# An antibody Fv against a Cro/CI family regulator

The surface covered by the starting antibody centred on the acidic end of a helix and the loop after it, with a neighbouring aromatic patch. It belonged to a Cro/CI family transcriptional regulator from Bacillota. All structures and effects described here came from prediction, and no binding was measured.

Target: MYQRIRDLREDNDFTQKFVAEKLSFSSTNYAKIERGEVVLTAEILIKLSALYNVSTDYILGLSDCSQRIKQKIK

Starting Fv: VH: EVQLQQSGTVLARPGASVKMSCEASGYTLADRALHWLKKRPGQGLEWIGTISPRINFESYNQRFKGKAKLTAVTSTSTAYMELSSLTNEDSAVYYCTRSLRSSYSSGGFGYWGQGTTLTVSS VL: DIQMTQTTSSLSASLGDRVTISCRASQDIEKDLTWYQQKPDGTVKLLIYYTSNLASGVPSRFSGSGSGTDYSLTISNLEQEDVANYFCQQNDNMLFTFGGGTKLEIK

In silico complex, binder last:
Amino acid sequence: MYQRIRDLREDNDFTQKFVAEKLSFSSTNYAKIERGEVVLTAEILIKLSALYNVSTDYILGLSDCSQRIKQKIK
Amino acid sequence: EVQLQQSGTVLARPGASVKMSCEASGYTLADRALHWLKKRPGQGLEWIGTISPRINFESYNQRFKGKAKLTAVTSTSTAYMELSSLTNEDSAVYYCTRSLRSSYSSGGFGYWGQGTTLTVSS
Amino acid sequence: DIQMTQTTSSLSASLGDRVTISCRASQDIEKDLTWYQQKPDGTVKLLIYYTSNLASGVPSRFSGSGSGTDYSLTISNLEQEDVANYFCQQNDNMLFTFGGGTKLEIK
């Protein structure tokens, strides 16, 4: 159950089709992700974090802090 | 109570630029998409663009690329639209809007500013 | 872009009538169709979203239907306060387009 994924999409007025296209998924497969009917892979999580500019912990509901952790490019 | 308060009537000359505002209250501006629309007399509404401040997302109708620029200042809860190189065709009422709710399908624009009238004349 | 057409630009009816306003899309919009009411003073109100869902505070005499490219707004038991411009909107992946509107007047 990934309520924050749905909330983030709805807050930005994106359709499921729009997000699916951004992630290179079919609309049907994306809808299953929002309903929690398929496993949320690390690849999907990373793409969602980049799309919405929020932490992966926020998406997973493990933290209320949406800010992404700073990264140092080596 | 969600409210969108727009700046007042603007009179401008051709070739000038104008920046109008939309002050949001009752919610966090950064967390929601805000849309801008144009209404000319006798014509249907036109979508100008959408800004989602938190995710640094801006999307524009092709017809308004280069004409309109959307920005937001989250600390003052105010969104802005700048229109450049004004012509008589830019004379219109401009609205900022926010969706009522966005679900599996569109939820429609439930919250509207009162509109800003722009008149461009020589 | 998806074109939204309201072929009837104005409509006159009597109090208590049942009126239907049509909206046609240039391609299938999968029921993602919204109706708005704009009063003569310029204020805009959301009536119906996703073809048939009535927005909060909208009287039940308003209803919507349709599928594919053809959609309708129906107003039953017409009242004087229903004098307004009614227009439709579609959403194609954040590309919004609107019908030209249908002005409803009371005889």
């Amino acid at each position: 159950m990934y309520q924050r994924i749905r909330d983030l999409r709805e807050d930005n007025d994106f359709t499921q089709k729009f997000v699916a296209e951004k992630l290179s998924f079919s609309s049907t497969n994306y809808a299953k992700i929002e309903r929690g009917e398929v496993v949320l892979t690390a690849e999907i999580l990373i793409k969602l974090s980049a799309l919405y500019n929020v932490s992966t912990d926020y998406i997973l509901g493990l933290s209320d802090c949406s800010q992404r952790i700073k990264q140092k490019i080596k | 109570e969600v409210q969108l308060q727009q700046s007042g009537t603007v009179l401008a000359r051709p070739g000038a630029s104008v920046k109008m505002s939309c002050e949001a209250s009752g919610y966090t501006l950064a967390d929601r998409a805000l849309h801008w629309l144009k209404k000319r007399p006798g014509q249907g509404l036109e979508w100008i663009g959408t800004i989602s401040p938190r995710i640094n997302f801006e999307s524009y109708n092709q017809r308004f690329k280069g004409k309109a620029k959307l920005t937001a200042v989250t600390s003052t809860s105010t969104a802005y639209m700048e229109l450049s190189s004004l012509t008589n065709e830019d004379s219109a009422v401009y609205y900022c809007t926010r969706s009522l709710r966005s679900s599996y399908s569109s939820g429609g624009f439930g919250y509207w500013g009162q509109g800003t009238t722009l008149t461009v004349s020589s | 872009d998806i074109q939204m057409t309201q072929t009837t630009s104005s409509l006159s009816a009597s109090l208590g009538d049942r009126v239907t306003i049509s909206c046609r899309a240039s391609q299938d919009i999968e029921k993602d169709l919204t109706w708005y009411q704009q009063k003569p003073d310029g204020t805009v109100k959301l009536l119906i979203y996703y073809t048939s869902n009535l927005a909060s505070g909208v009287p039940s005499r308003f209803s919507g239907s349709g599928s594919g490219t053809d959609y309708s707004l129906t107003i039953s038991n017409l009242e004087q306060e229903d004098v307004a411009n009614y227009f439709c909107q579609q959403n194609d992946n954040m590309l919004f387009t609107f019908g030209g509107g249908t002005k409803l007047e009371i005889k």

Binder residues are marked VH or VL and numbered sequentially along each chain; unmarked residues belong to the target. Each trial modified the running best and was compared with it.

## CDR-H3 and the helix edge

In trial 1, VH Ser105Glu left the modelled interaction about the same. Neither side chain held a steady contact, so the added charge had no partner. The starting design remained the running best.

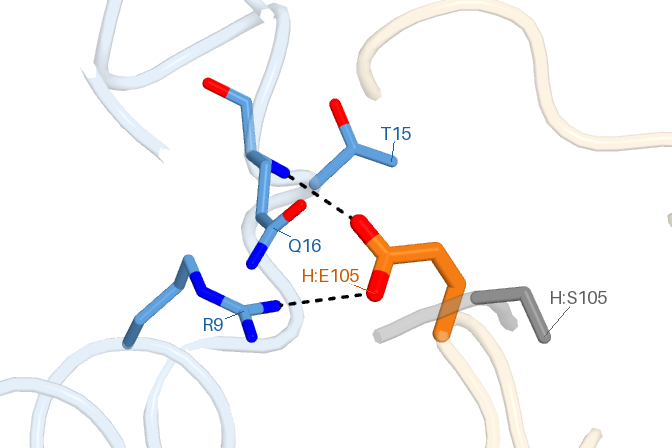
VH Ser105Glu near Arg9, Thr15 and Gln16, with the old side chain gray, the new one orange and target residues blue. Dashes in these pictures mark polar contacts in a single prediction; the discussion ignores those that don't recur across predictions.

Trial 2, VH Tyr104Phe, was predicted to be tolerated and was not kept. The tyrosine had only grazed Arg9 and Glu10, and the phenylalanine made no lasting contact, suggesting that the hydroxyl contributed little.

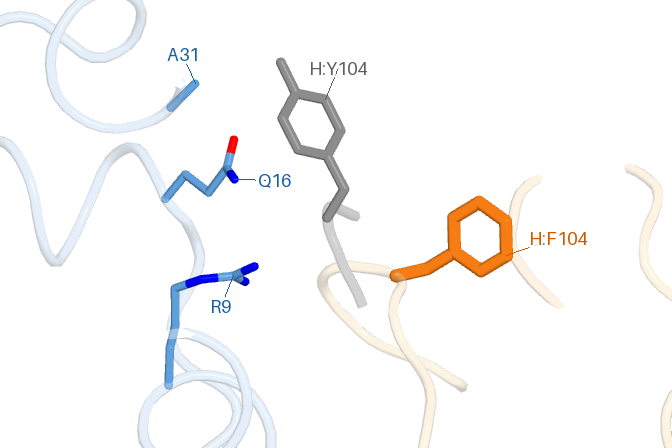
VH Tyr104Phe with Arg9, Gln16 and Ala31.

VH Asn56Arg + Ser102Gln made no appreciable predicted difference in trial 3 and was set aside. The arginine just reached Asn53, while the glutamine brushed Glu10 as the serine had.

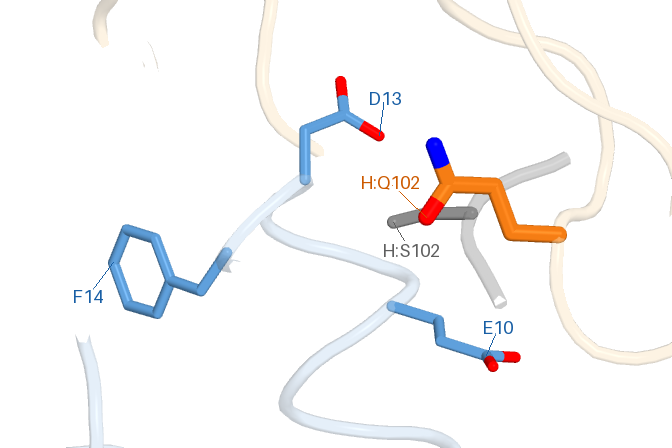
VH Ser102Gln with Glu10, Asp13 and Phe14.

## Around Asn12 and the aromatic patch

With VH Ser52Pro + Ser103Asn, in trial 4, the modelled interaction got weaker. Proline lacks the hydroxyl through which VH Ser52 had hydrogen-bonded to Asn12, and VH Ile55 lost its packing on Asn12 and Phe14. VH position 103 still only skimmed Glu10. Despite new contacts elsewhere, disruption of CDR-H2 seemed the likelier cause, although the replacements were not separated. Both were dropped.

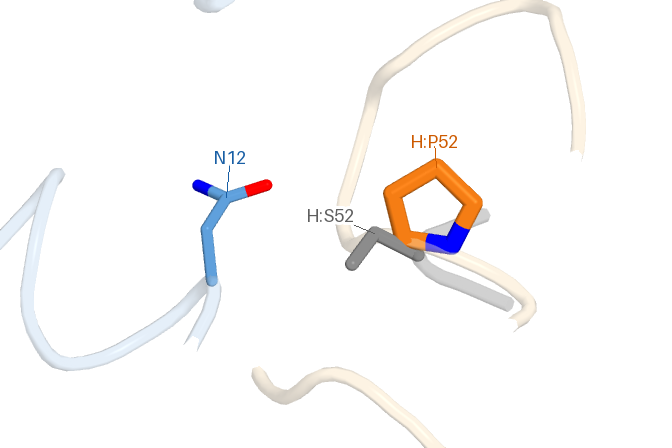
VH Ser52Pro beside Asn12.

Trial 5 introduced VH Ile55Ser, and the modelled interaction got stronger. The isoleucine had rested against Asn12, Phe14 and Tyr52. Serine kept the Tyr52 contact and hydrogen-bonded to Asn12, whose amide probably suited a small polar neighbour better. VH Arg54 also settled against Val54, and VH Ser103 gained a backbone hydrogen bond to Glu10. This became the running best.

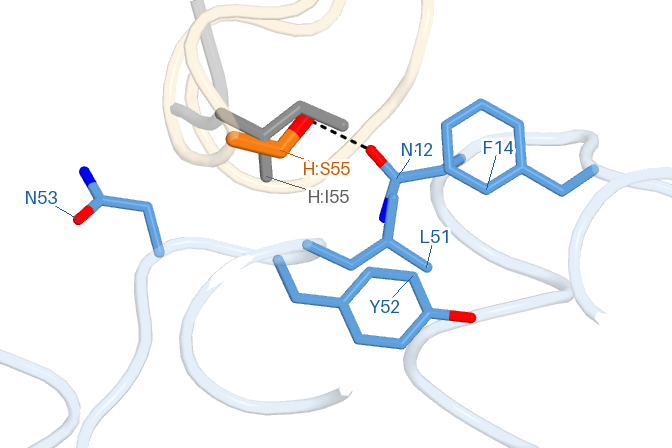
VH Ile55Ser among Asn12, Phe14, Leu51, Tyr52 and Asn53.

VH Phe57Trp + Ser102Arg, in trial 6, was predicted to be tolerated, without gain. Tryptophan covered Phe14 and Phe18 as phenylalanine had. The new arginine formed salt bridges with Asp7 and Asp11, but VH Arg101 lost its own to the same residues. One arginine had apparently just substituted for another, and the pair was not retained.

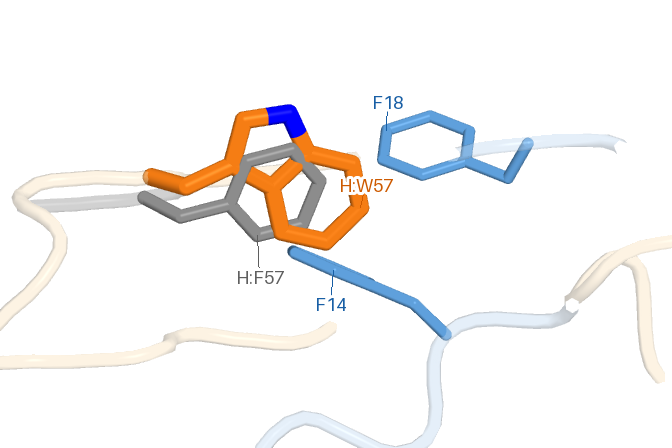
VH Phe57Trp against Phe14 and Phe18.

Trial 7 combined VH Ala33Lys + Phe57Tyr and was predicted to be severely damaging. No reliable binding arrangement emerged, so new contacts could not be assessed. VH Ala33 had lain against Asn12 and Asp13, with a backbone-to-backbone hydrogen bond to Asp11. Lysine may have been too long for that space, but the hydroxyl added beside Phe14 and Phe18 could also have mattered. Neither was kept.

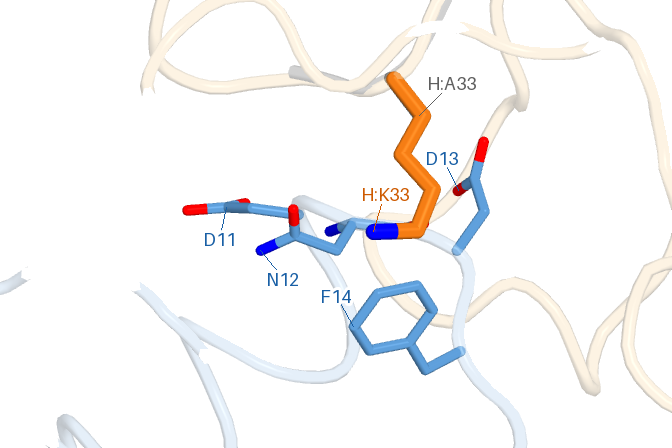
VH Ala33Lys laid onto the earlier design's pose, with Asp11, Asn12, Asp13 and Phe14.

## CDR-H3 from Asp13 to Arg9

The modelled interaction held steady in trial 8, VH Ser99Asn + Tyr104Arg. Asparagine preserved the hydrogen bond to Asp13 and added some packing, consistent with either polar side chain serving there. The arginine scarcely reached Glu10, and VH Ser103 lost its bond to that residue. The running best stood.

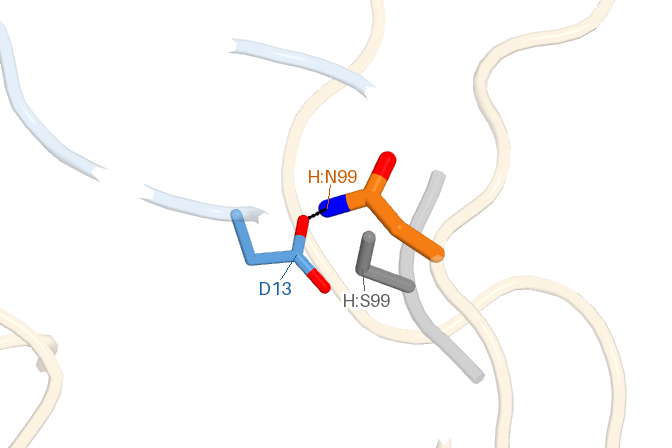
VH Ser99Asn beside Asp13.

In trial 9, VH Ser103Gly + Ser105Glu was predicted to be advantageous, and both were carried forward. Where VH Ser105 had lacked a steady partner, glutamate formed a salt bridge with Arg9, lay against Thr15 and Gln16, and hydrogen-bonded to the Gln16 backbone. Glycine kept the backbone bond to Glu10, and VH Ser102 added another. The same glutamate had made no difference in trial 1, so glycine's flexibility, or the earlier VH Ile55Ser, may have helped it reach the target.

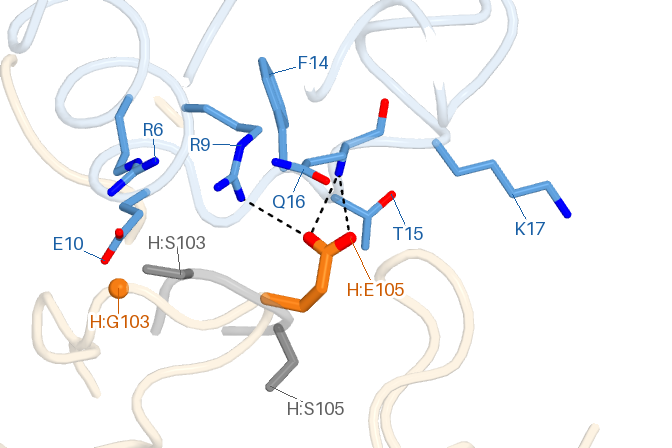
VH Ser103Gly + Ser105Glu with Arg9, Glu10, Thr15, Gln16 and nearby residues.

VH Glu105Tyr weakened the modelled interaction in trial 10 and was discarded. Tyrosine made no persistent contact, giving up the Arg9 salt bridge and the contacts with Thr15 and Gln16. This suggested that the carboxylate did contribute in this version of the loop.

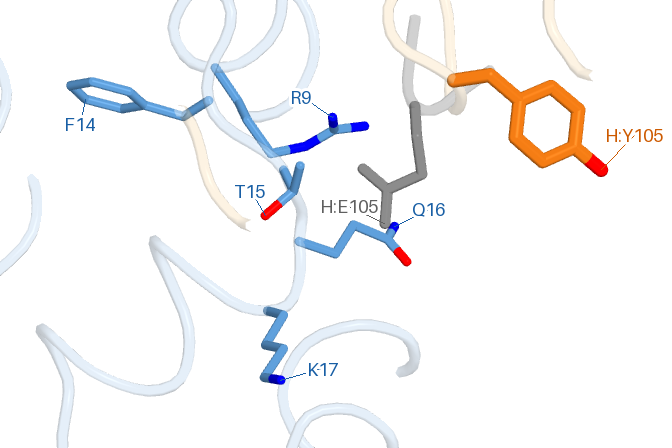
VH Glu105Tyr with Arg9, Phe14, Thr15, Gln16 and Lys17.

## CDR-L3 and CDR-H2 on the central loop

Trial 11, VL Met94Tyr, strengthened the modelled interaction and became the running best. Tyrosine retained methionine's packing on Asp13, Phe14 and Phe18 and added a hydrogen bond to the Asn12 backbone. A ring with a polar tip plausibly suited aromatic surface bordered by exposed backbone. VH Ser55 also gained a bond to the Tyr52 backbone, while VH Ser102 and VH Gly103 lost theirs to Glu10.

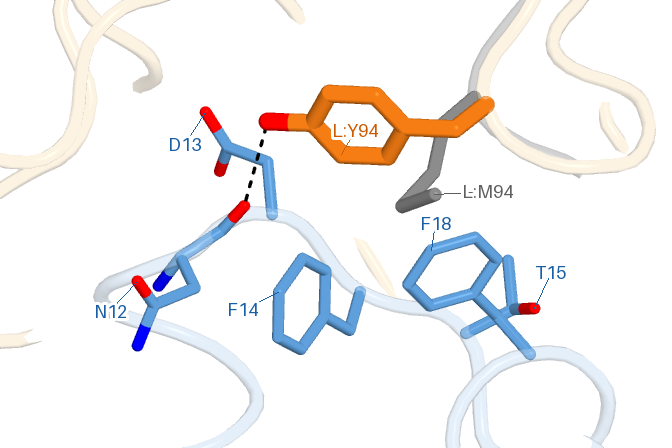
VL Met94Tyr with Asn12, Asp13, Phe14, Thr15 and Phe18.

For VH Ser55Tyr, in trial 12, the modelled interaction was far weaker, and the replacement was rejected. The complex could no longer be placed with confidence. Serine had hydrogen-bonded to Asn12 and the Tyr52 backbone; together with the isoleucine comparison, this pointed to a confined site suited to a small polar residue.

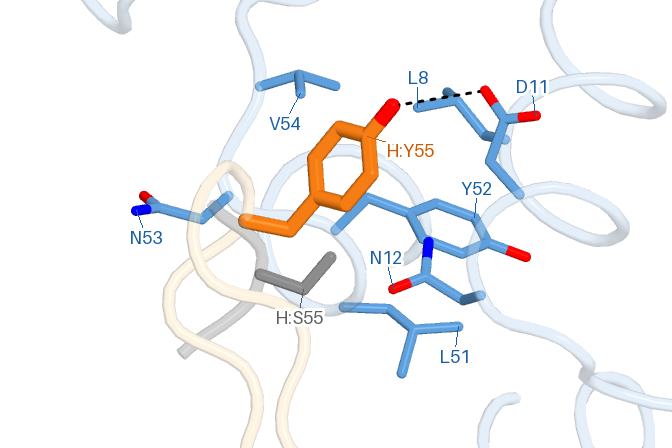
VH Ser55Tyr with Asn12, Leu51, Tyr52, Asn53 and nearby residues.

## The binder's contacts with Asp11

VH Arg54Thr + Ser99Phe, in trial 13, was predicted to be strongly damaging and was not adopted. Threonine kept the backbone hydrogen bond to Asn53 but lost arginine's salt bridge with Asp11 and its packing on Val54. Phenylalanine lay against Asp13 without serine's hydrogen bond. Two carboxylates had thus each lost a partner, and their shares of the effect were unresolved.

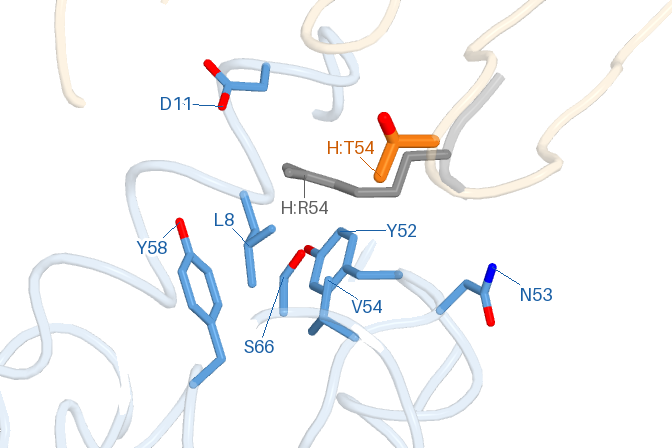
VH Arg54Thr with Asp11, Asn53, Val54 and nearby residues.

Trial 14 made the single replacement VH Arg54Glu, and the modelled interaction became much weaker. The contacts with Asp11 and Val54 and the hydrogen bond to Asn53 disappeared, leaving glancing contact with Asn53 and Ser66. VH Ser55 also lost its bond to the Tyr52 backbone. Like-charge repulsion from Asp11 may have compounded these losses. Arginine stayed.

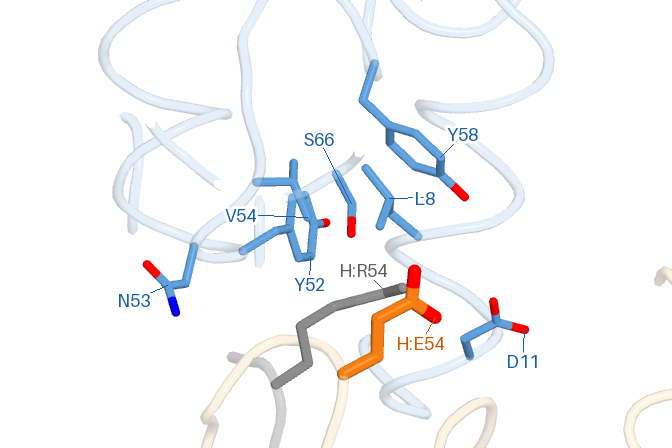
VH Arg54Glu with Asp11, Asn53, Val54, Ser66 and nearby residues.

## The CDR-H3 rim and the phenylalanine pair

VH Tyr104Asn was predicted to be tolerated in trial 15, leaving the running best unchanged. Tyrosine had brushed Glu10, and asparagine brushed Arg9 and Glu10, as befitted a peripheral position.

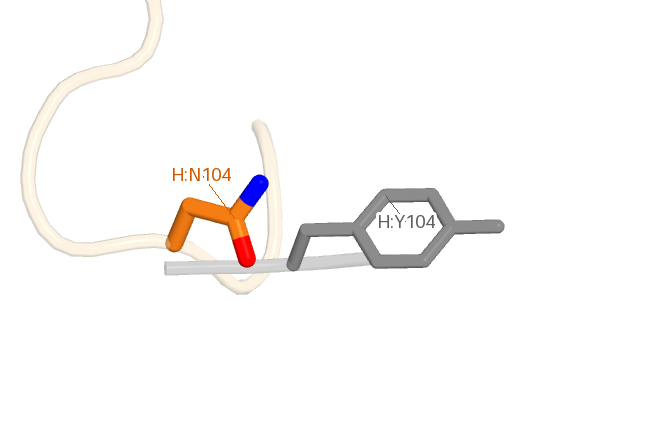
VH Tyr104Asn, with no target residue close enough to be drawn.

In trial 16, VH Phe57Glu + Glu105Leu greatly weakened the modelled interaction and was dropped. It yielded no trustworthy docking geometry. The pair exchanged the ring lying on Phe14 and Phe18 for a charge and removed a glutamate that by then only grazed Arg9. Loss of aromatic packing was the more plausible cause, though it was not tested alone.

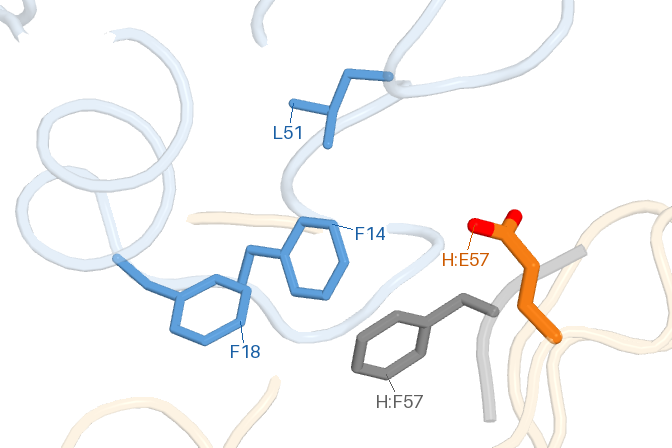
VH Phe57Glu laid onto the earlier design's pose, with Phe14, Phe18 and Leu51.

## The interface as a whole

The best design came from trial 11 and carried VH Ile55Ser + Ser103Gly + Ser105Glu and VL Met94Tyr. Its interface was modelled with confidence, and its predicted interaction was far stronger than that of the start.

Final Fv: VH: EVQLQQSGTVLARPGASVKMSCEASGYTLADRALHWLKKRPGQGLEWIGTISPRSNFESYNQRFKGKAKLTAVTSTSTAYMELSSLTNEDSAVYYCTRSLRSGYESGGFGYWGQGTTLTVSS VL: DIQMTQTTSSLSASLGDRVTISCRASQDIEKDLTWYQQKPDGTVKLLIYYTSNLASGVPSRFSGSGSGTDYSLTISNLEQEDVANYFCQQNDNYLFTFGGGTKLEIK

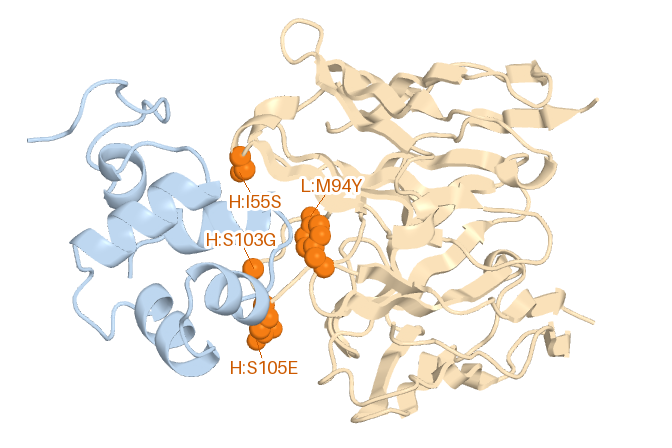
The whole final complex, with the target pale blue, the binder pale orange and side chains that differ from the start as orange spheres.

The predictions favored positive charge facing the acidic helix: VH Arg32 and VH Arg54 at Asp11, and VH Arg101 across Asp7, Glu10 and Asp11. The central loop was best met by compact residues and hydrogen bonds, with VH Ala33 close against it, VH Ser52 and VH Ser55 at Asn12, and VH His35 and a small polar residue at VH position 99 facing Asp13. Phe14 and Phe18 suited aromatic partners at VH position 57 and VL position 94, where tyrosine also reached the Asn12 backbone. VH Gly103 and VH Glu105 were favored together, although the Arg9 salt bridge did not persist in the final model, and VH position 104 was permissive.

The predictions argued most directly against bulk at VH position 55, an acid at VH position 54 and tyrosine in place of VH Glu105. On the less certain evidence of paired replacements, they also disfavored lysine at VH position 33, proline at 52, an acid at 57 and phenylalanine at 99.